Designing a nanobody against Aot from Pseudomonas amygdali

The target, the arginine/ornithine transport operon protein Aot or possibly one domain of it: MAAVEPVTTPVGGLLVFCAMPGEHVEAGQLIAEVIDPISDTVACIHALNAGLLYARSLRRMATAGMVIAHIAGTQAYRSGYLLSP

The starting binder, a nanobody (VHH) of 119 residues: QVQLAETGGGLVQPGGARTLSCAASESINRFYSLGWYRQAPGKPRELVAEIRANGKIKYGDSLKGRFTISRDNAANTVNLQMNNLAPEDTALYYCNANRMYYYDRTDYWGQGTQVTVSS

Predicted starting complex, target first:
């Protein structure tokens, strides 16, 4: 099973995606903007890992801590117990 | 540190066309926006064109229609097609990239490429 990265936003606001489901994204790629509708301040949310963006929120608004997208990697993350010599 | 390298400047006749290209040292998919600015001697730097990661494009006031900005993710470049050039378009053209991580904004600038339209 490929590892899944939950893309989260630390802040709430209007959610505007820069990447689409089915797209292969790069590590560090800009995934979404979260816009404070009062101040118009923009927070940018990036992928940590490369992979397939296979799901994203259908909501127009995000809340703080919300998972807004999922990225399926091509390799599983290593567990500390798996290869401890 | 992000490096931006402009090419395509030079001397052009009035009515002519030019394509400016900006190559980035990092994936352009990481930037909030990419754009072109210009500065003529004795004038403030002004926006020519900006392309946002979300696809929105903005042009300077009187420049829309003659100039077209585009990005090429495969070549990792942002390009400015300039048509029907006039002496008023003579300026140093700068590539700009904006990286925004959460709220932290960093602008990167190229050294600029000169476009000179002979009158």
């Amino acid at each position: 099973m490929a590892a899944v990265e939950p893309v989260t936003t630390p802040v709430g606001g209007l959610l505007v995606f820069c990447a689409m489901p089915g797209e292969h994204v790069e590590a560090g790629q800009l995934i979404a903007e979260v816009i404070d509708p009062i101040s118009d301040t923009v927070a940018c949310i990036h992928a940590l890992n490369a992979g397939l963006l296979y799901a994203r929120s259908l909501r127009r608004m995000a809340t703080a801590g919300m998972v807004i997208a999922h990225i399926a990697g091509t390799q599983a993350y290593r567990s500390g117990y798996l290869l401890s010599p | 540190q992000v490096q931006l390298a402009e090419t395509g400047g030079g001397l052009v006749q009035p009515g002519g066309a030019r394509t400016l290209s900006c190559a980035a040292s990092e994936s352009i998919n990481r930037f909030y926006s990419l754009g072109w600015y210009r500065q003529a001697p004795g004038k403030p730097r002004e926006l020519v064109a900006e392309i946002r990661a979300n696809g929105k494009i903005k042009y300077g006031d009187s420049l829309k229609g003659r100039f077209t900005i585009s990005r090429d993710n495969a070549a990792n470049t942002v390009n400015l097609q300039m048509n029907n050039l006039a002496p008023e378009d003579t300026a140093l053209y700068y590539c700009n990239a904006n990286r925004m991580y959460y709220y932290d904004r960093t602008d990167y600038w190229g050294q600029g490429t000169q476009v000179t339209v002979s009158s």

The site comprises the target's strand residues V16, E33, I35 and T41 through H46, and its loop residues P10, V11, C18 and A27 through L30. The binder reaches it with CDR1, CDR2 and CDR3. Numbering runs sequentially along each chain and follows no antibody scheme. All structures and binding effects here are computed, not measured. Each candidate is made from, and compared with, the working design, meaning the best so far.

Q: What does S27N/A53P/Y103W do to the starting binder?

A: In CDR1, S27 hydrogen-bonds to target E26. In CDR2, A53 rests against target C18, and in CDR3, Y103 covers target V11, T41, V42 and A43. The candidate is a far poorer predicted binder and is dropped. It cannot be placed reliably on the target, and no single mutation can be blamed.

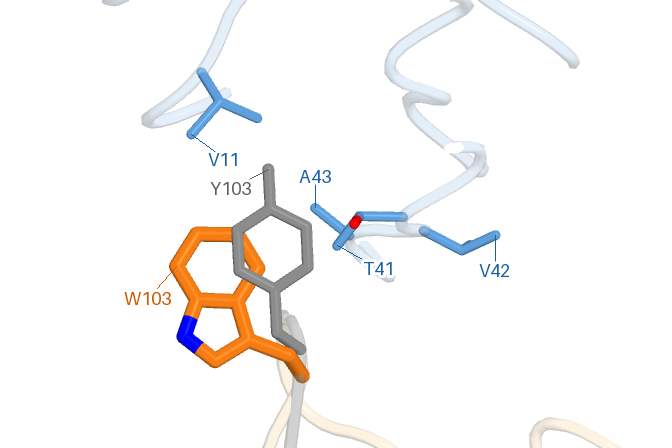
Y103W beside target V11, T41, V42 and A43, with the old side chain gray, the new one orange and target residues blue. Only one of the repeated predictions is pictured each time, with dashes for its possible hydrogen bonds; the text goes by what most predictions agree on, which may be fewer bonds.

Q: What about R30T in CDR1?

A: Binder R30 hydrogen-bonds to the backbone of target A27 and lies against target G28. The candidate is predicted to bind better and becomes the working design. Threonine keeps the G28 contact without the hydrogen bond. The contacts do not explain the gain, though a short side chain may cost less to immobilize than a flexible arginine.

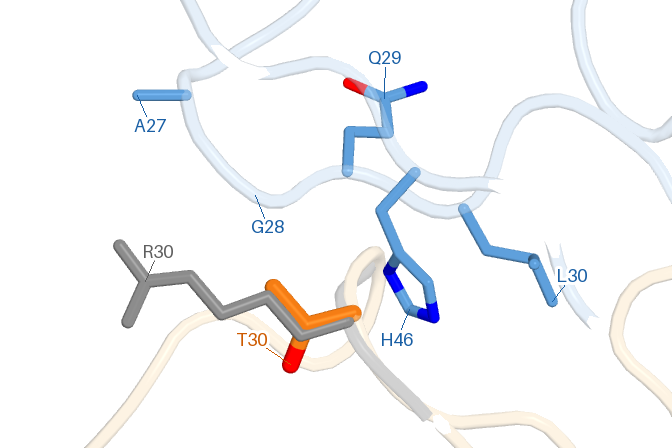
R30T with target A27, G28, Q29, L30 and H46.

Q: How does S27A fare?

A: The mutation removes the hydroxyl from binder S27, which hydrogen-bonds to target E26. Predicted binding is far weaker, so serine stays. Alanine only grazes E26, and a new hydrogen bond from binder N29 to target Q29 does not compensate. The hydroxyl seems to matter, whether by reaching E26 or by shaping CDR1.

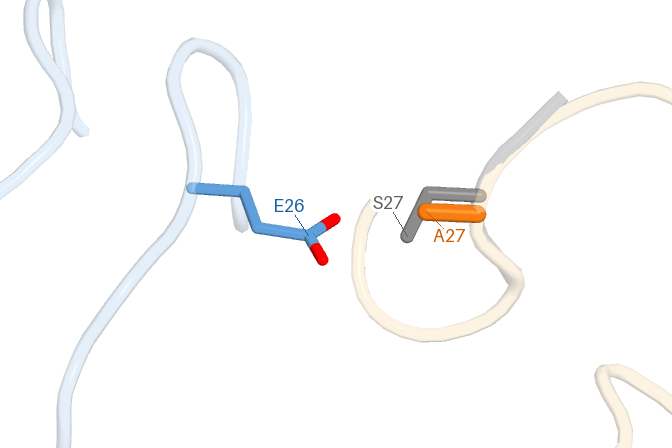
S27A next to target E26.

Q: What happens with Y32H/Y101I/Y102E?

A: Binder Y32, in CDR1, lies across target E33, V42 and C44. In CDR3, Y101 meets target H46, while Y102 contacts target P10 and I45 and shares a backbone hydrogen bond with C44. This candidate ranks far lower and is discarded. Its position on the target is uncertain. Losing so much aromatic surface is a plausible cause, but the mutations cannot be separated.

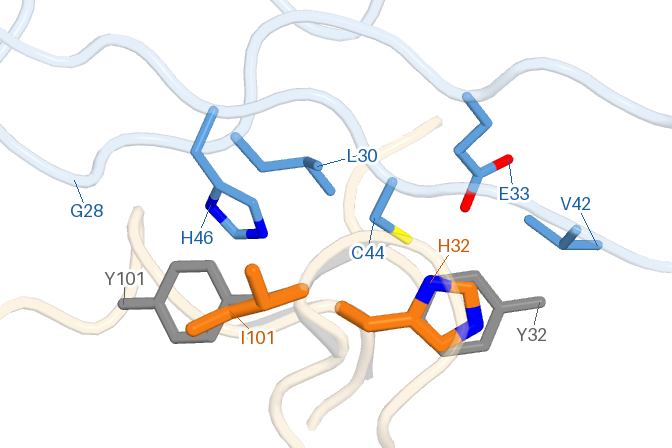
Y32H and Y101I among target G28, L30, E33, V42, C44 and H46.

Q: What is the effect of Y103E?

A: The ring of binder Y103 sits over target V11, T41, V42 and A43. With glutamate there, the nanobody is predicted to bind far more weakly, and tyrosine is retained. No dependable binding arrangement emerges. This patch is mostly nonpolar, so it probably offers little in return for stripping water from a carboxylate.

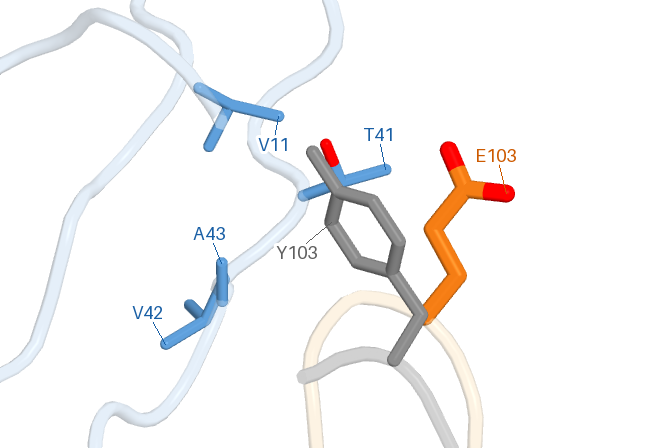
Y103E with target V11, T41, V42 and A43.

Q: And Y103F?

A: This keeps the ring that covers target V11 and T41 through A43, removing only its hydroxyl. The result is a poorer predicted binder, which is set aside. Phenylalanine touches the same residues, so the contacts leave the drop unexplained. The hydroxyl may suit a partly water-exposed edge of the patch.

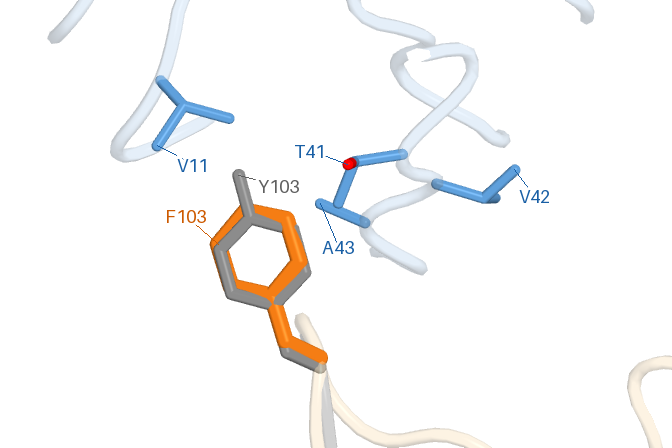
Y103F against target V11, T41, V42 and A43.

Q: How does Y32H/N54R/Y101M compare?

A: Binder Y32 contacts target E33, V42 and C44, and binder Y101 contacts target H46. In CDR2, N54 touches target V16 and E33, hydrogen-bonding to the latter. The combination ranks far lower and is not kept.

Binder H32 hydrogen-bonds to target E33 and still meets C44, but loses V42. Binder R54 touches target V16 and C18 and forms a salt bridge with E33, while binder A53 leaves C18. Binder M101 stays against target H46. Replacing the tyrosines may cost more than the new bonds supply, though this candidate cannot show that.

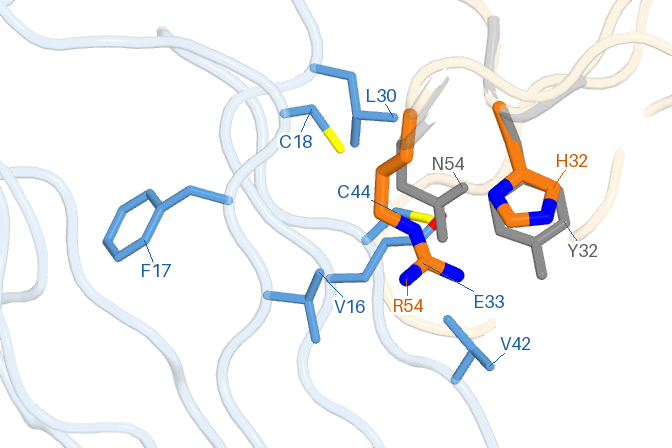
N54R and Y32H near target V16, C18, E33, V42 and C44.

Q: What does Y103W do by itself?

A: It enlarges the binder ring lying on target V11, T41, V42 and A43. The candidate is predicted to bind worse, leaving the working design unchanged. Tryptophan reaches V11 and A43 but loses T41 and V42, and binder N54 slips off target V16. The larger ring probably fits less well and shifts the binder.

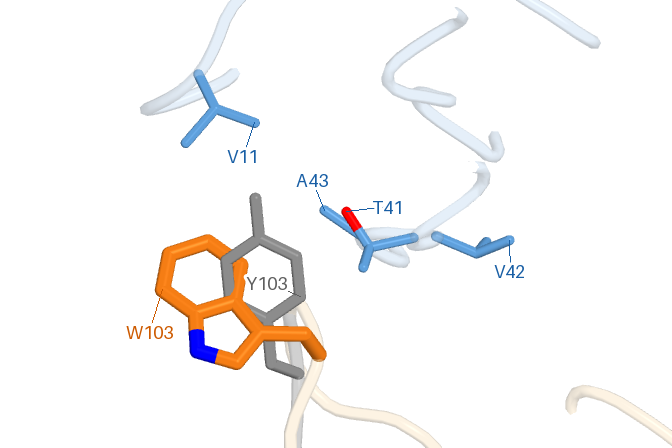
Y103W alone, with target V11, T41, V42 and A43.

Q: What comes of Y102K?

A: Binder Y102 rests on target P10 and I45, and its backbone pairs with that of target C44. The lysine version is a far poorer predicted binder and is rejected. It merely brushes target A43 and C44, the backbone bond is gone, and binder N54 loses target V16. The ring likely holds CDR3 in place along the target strand, showing how a backbone bond can depend on a side chain.

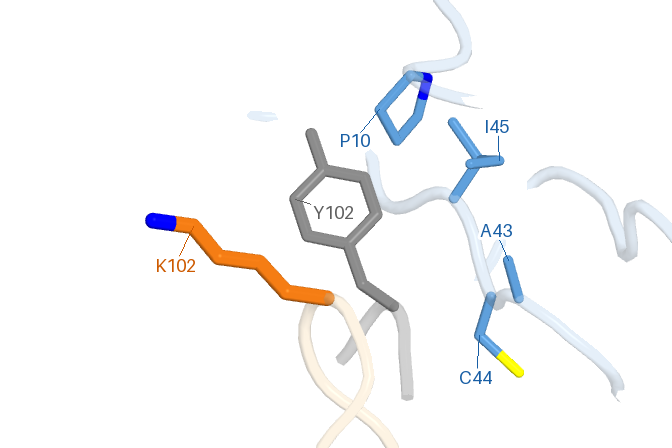
Y102K beside target P10, A43, C44 and I45.

Q: How does Y101D turn out?

A: Binder Y101 leans against target H46. The candidate ranks lower, so this tyrosine also remains. Aspartate hardly reaches H46. Although a carboxylate can pair with histidine, this short side chain apparently cannot replace the broad contact of a ring.

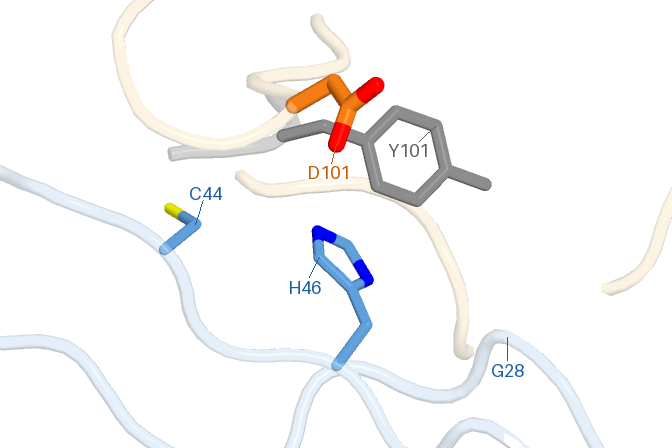
Y101D with target G28, C44 and H46.

Q: What about N54S?

A: Binder N54 contacts target V16 and E33 and hydrogen-bonds to E33. Predicted binding is about the same with serine, and the working design keeps asparagine. Serine makes only glancing contact with target V16, C18 and E33, which suggests that the neutral hydrogen bond adds little overall.

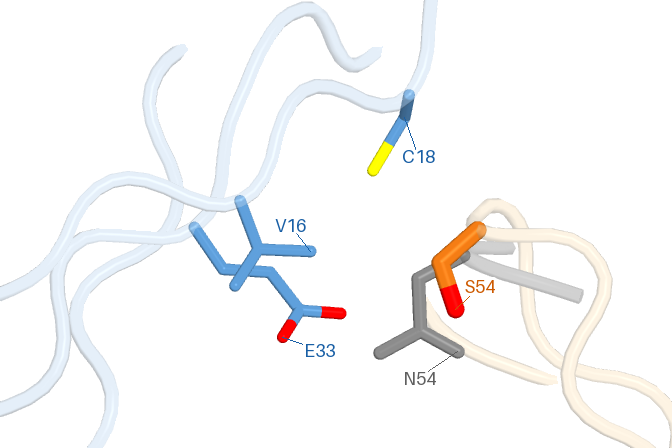
N54S near target V16, C18 and E33.

Q: What follows from R52K in CDR2?

A: Binder R52 forms a salt bridge with target E33, and lysine carries the same charge. The candidate is predicted to bind more weakly and is not carried forward. Lysine makes no lasting contact with the target. The bridge probably needs arginine's longer reach and broad guanidinium group.

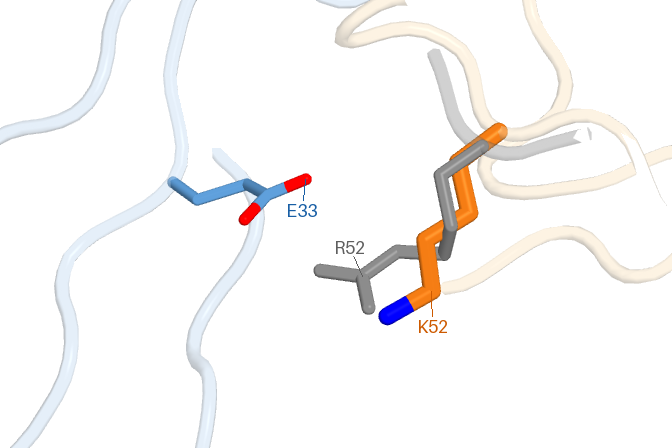
R52K and target E33.

Q: How does N29S/N54S/M100L fare?

A: Binder N29, in CDR1, lies against target Q29 and shares a backbone hydrogen bond with target L30. Binder N54 meets target V16 and E33. In CDR3, M100 contacts target V42 and C44, and its backbone hydrogen-bonds to target H46. The candidate ranks far lower and is dropped.

Binder S29 preserves the old contacts and adds a hydrogen bond to target E26, while S54 again skims the surface. Binder L100 keeps target V42 and C44 but loses the bond to H46. Since N54S alone changes little, suspicion falls on N29S, M100L or the combination.

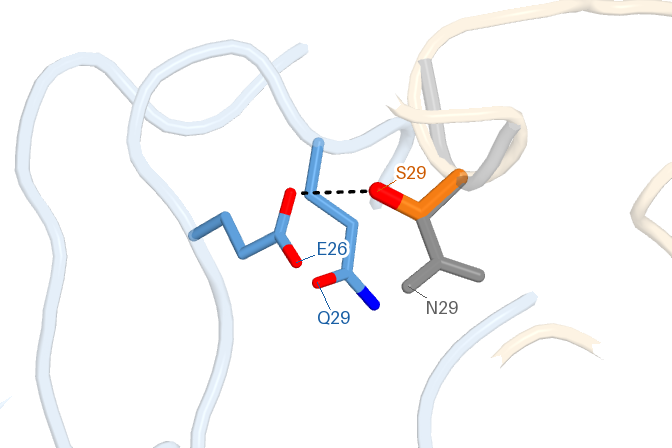
N29S with target E26 and Q29.

Q: What is the effect of N54D?

A: Binder N54 sits by target V16 and hydrogen-bonds to target E33, and aspartate has nearly the same shape. The candidate is predicted to bind far worse and is discarded. The model finds no trustworthy placement for it. Repulsion between the new carboxylate and E33 is the likely reason.

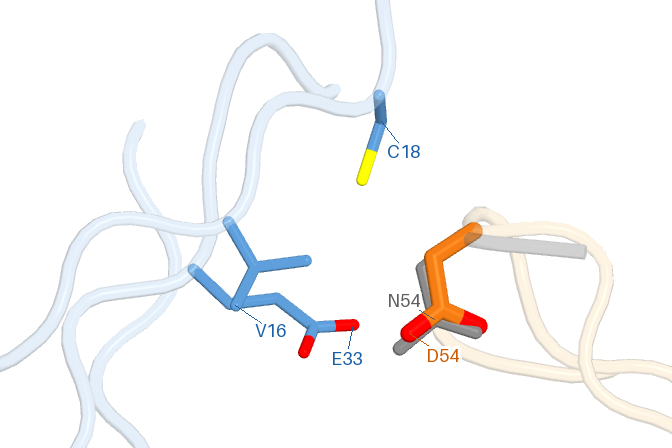
N54D laid onto the working design's pose, with target V16, C18 and E33.

Q: What does N54R do on its own?

A: It puts a positive charge where binder N54 meets target V16 and E33. This is a better predicted binder, and it becomes the working design, now carrying R30T/N54R. Arginine keeps the V16 contact and forms a salt bridge with E33.

Charge appears to govern this position: neutral serine changes little, aspartate costs a lot and arginine helps. The earlier drop with Y32H/N54R/Y101M therefore probably involves the tyrosine replacements.

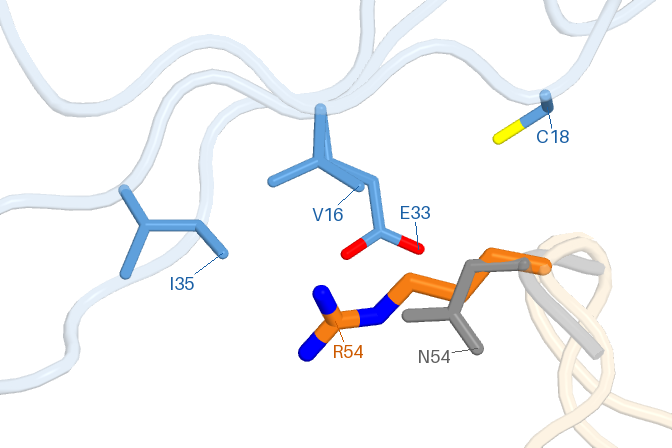
N54R with target V16, C18, E33 and I35.

Q: What happens with T30N?

A: Binder T30 rests against target G28. The candidate ranks lower, and threonine stays. Asparagine keeps G28 and hydrogen-bonds to the backbone of target Q29, while its own backbone bonds to target H46. Elsewhere, binder R54 gains contact with target C18, but binder S27 loses its bond to target E26. CDR1 may shift at some cost, although the contacts do not settle this.

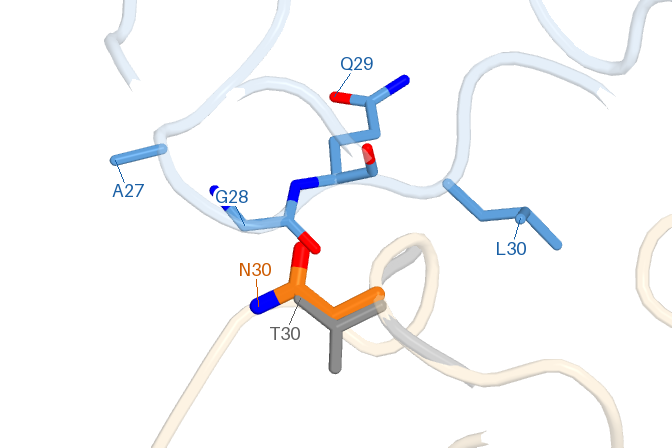
T30N beside target A27, G28, Q29 and L30.

Q: How does N29Q/R54N/Y102E compare?

A: Binder N29 contacts target Q29 and the backbone of L30. Binder R54 touches target V16 and bridges to E33, and binder Y102 engages target P10, I45 and the backbone of C44. Predicted binding is far weaker, and the candidate is set aside. No clear bound arrangement is found. Undoing N54R and putting a charge in place of Y102 both plausibly contribute, while the effect of N29Q is unknown.

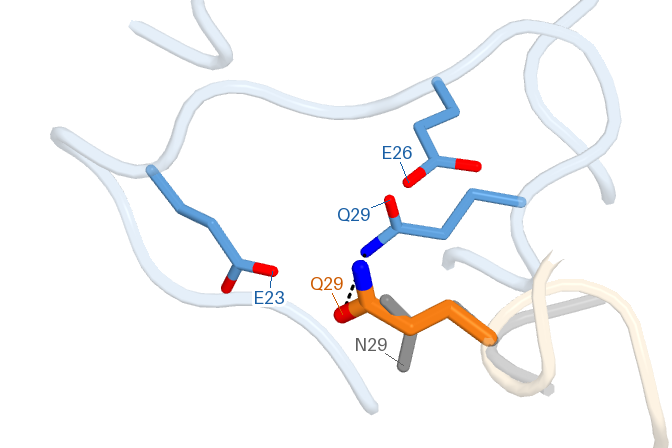
N29Q near target E23, E26 and Q29.

Q: And T30N/N98L/R99L?

A: Binder T30 lies against target G28. In CDR3, N98 has no persistent target contact and R99 only grazes target H46. The candidate is predicted to bind more tightly and becomes the working design.

Binder N30 keeps target G28 and bonds to the backbone of target Q29, and binder S27 again loses its bond to target E26, so that bond is not indispensable. Neither leucine adds a contact. Because T30N alone ranks lower, the gain seems to require one or both leucines, perhaps through the shape of CDR3, but the contacts do not explain it.

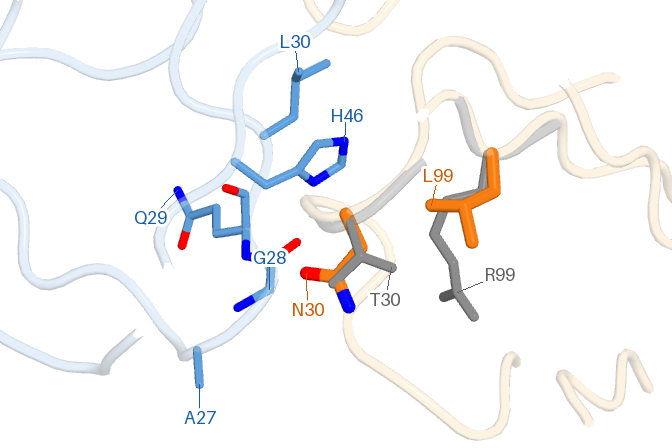
T30N and R99L with target A27, G28, Q29, L30 and H46.

The best design overall carries R30N/N54R/N98L/R99L relative to the start. It is a far better predicted binder, and its interface is modelled with confidence.

Its sequence: QVQLAETGGGLVQPGGARTLSCAASESINNFYSLGWYRQAPGKPRELVAEIRARGKIKYGDSLKGRFTISRDNAANTVNLQMNNLAPEDTALYYCNALLMYYYDRTDYWGQGTQVTVSS

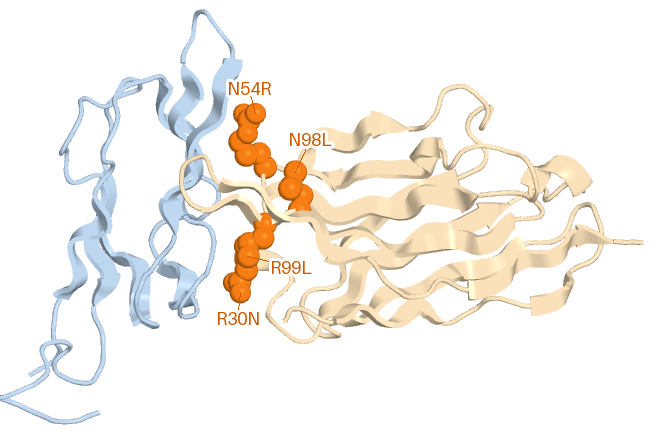
The whole final complex, with the target pale blue, the binder pale orange and side chains that differ from the start as orange spheres.

Q: What does this target want from a binder?

A: The predictions favor a CDR3 laid along the target strand from T41 to H46. Binder Y101 meets target H46, Y102 covers target P10 and I45 while pairing with the C44 backbone, and Y103 fits the patch around target V11 and A43. Each is best left as tyrosine among the options tried. Binder M100 and Y32 cover target V42 and C44, though neither is tested alone.

At target E33, the predictions favor arginine at both binder positions 52 and 54. Along the target loop from E26 to L30, they favor keeping binder S27 and N29, the latter on less direct evidence. Binder position 30 suits a compact polar side chain: threonine, or asparagine when accompanied by L98 and L99.

The changes to avoid are a negative charge facing target E33, lysine for binder R52, alanine for binder S27, and charged replacements for the CDR3 tyrosines. Extra hydrogen bonds alone do not ensure better predicted binding.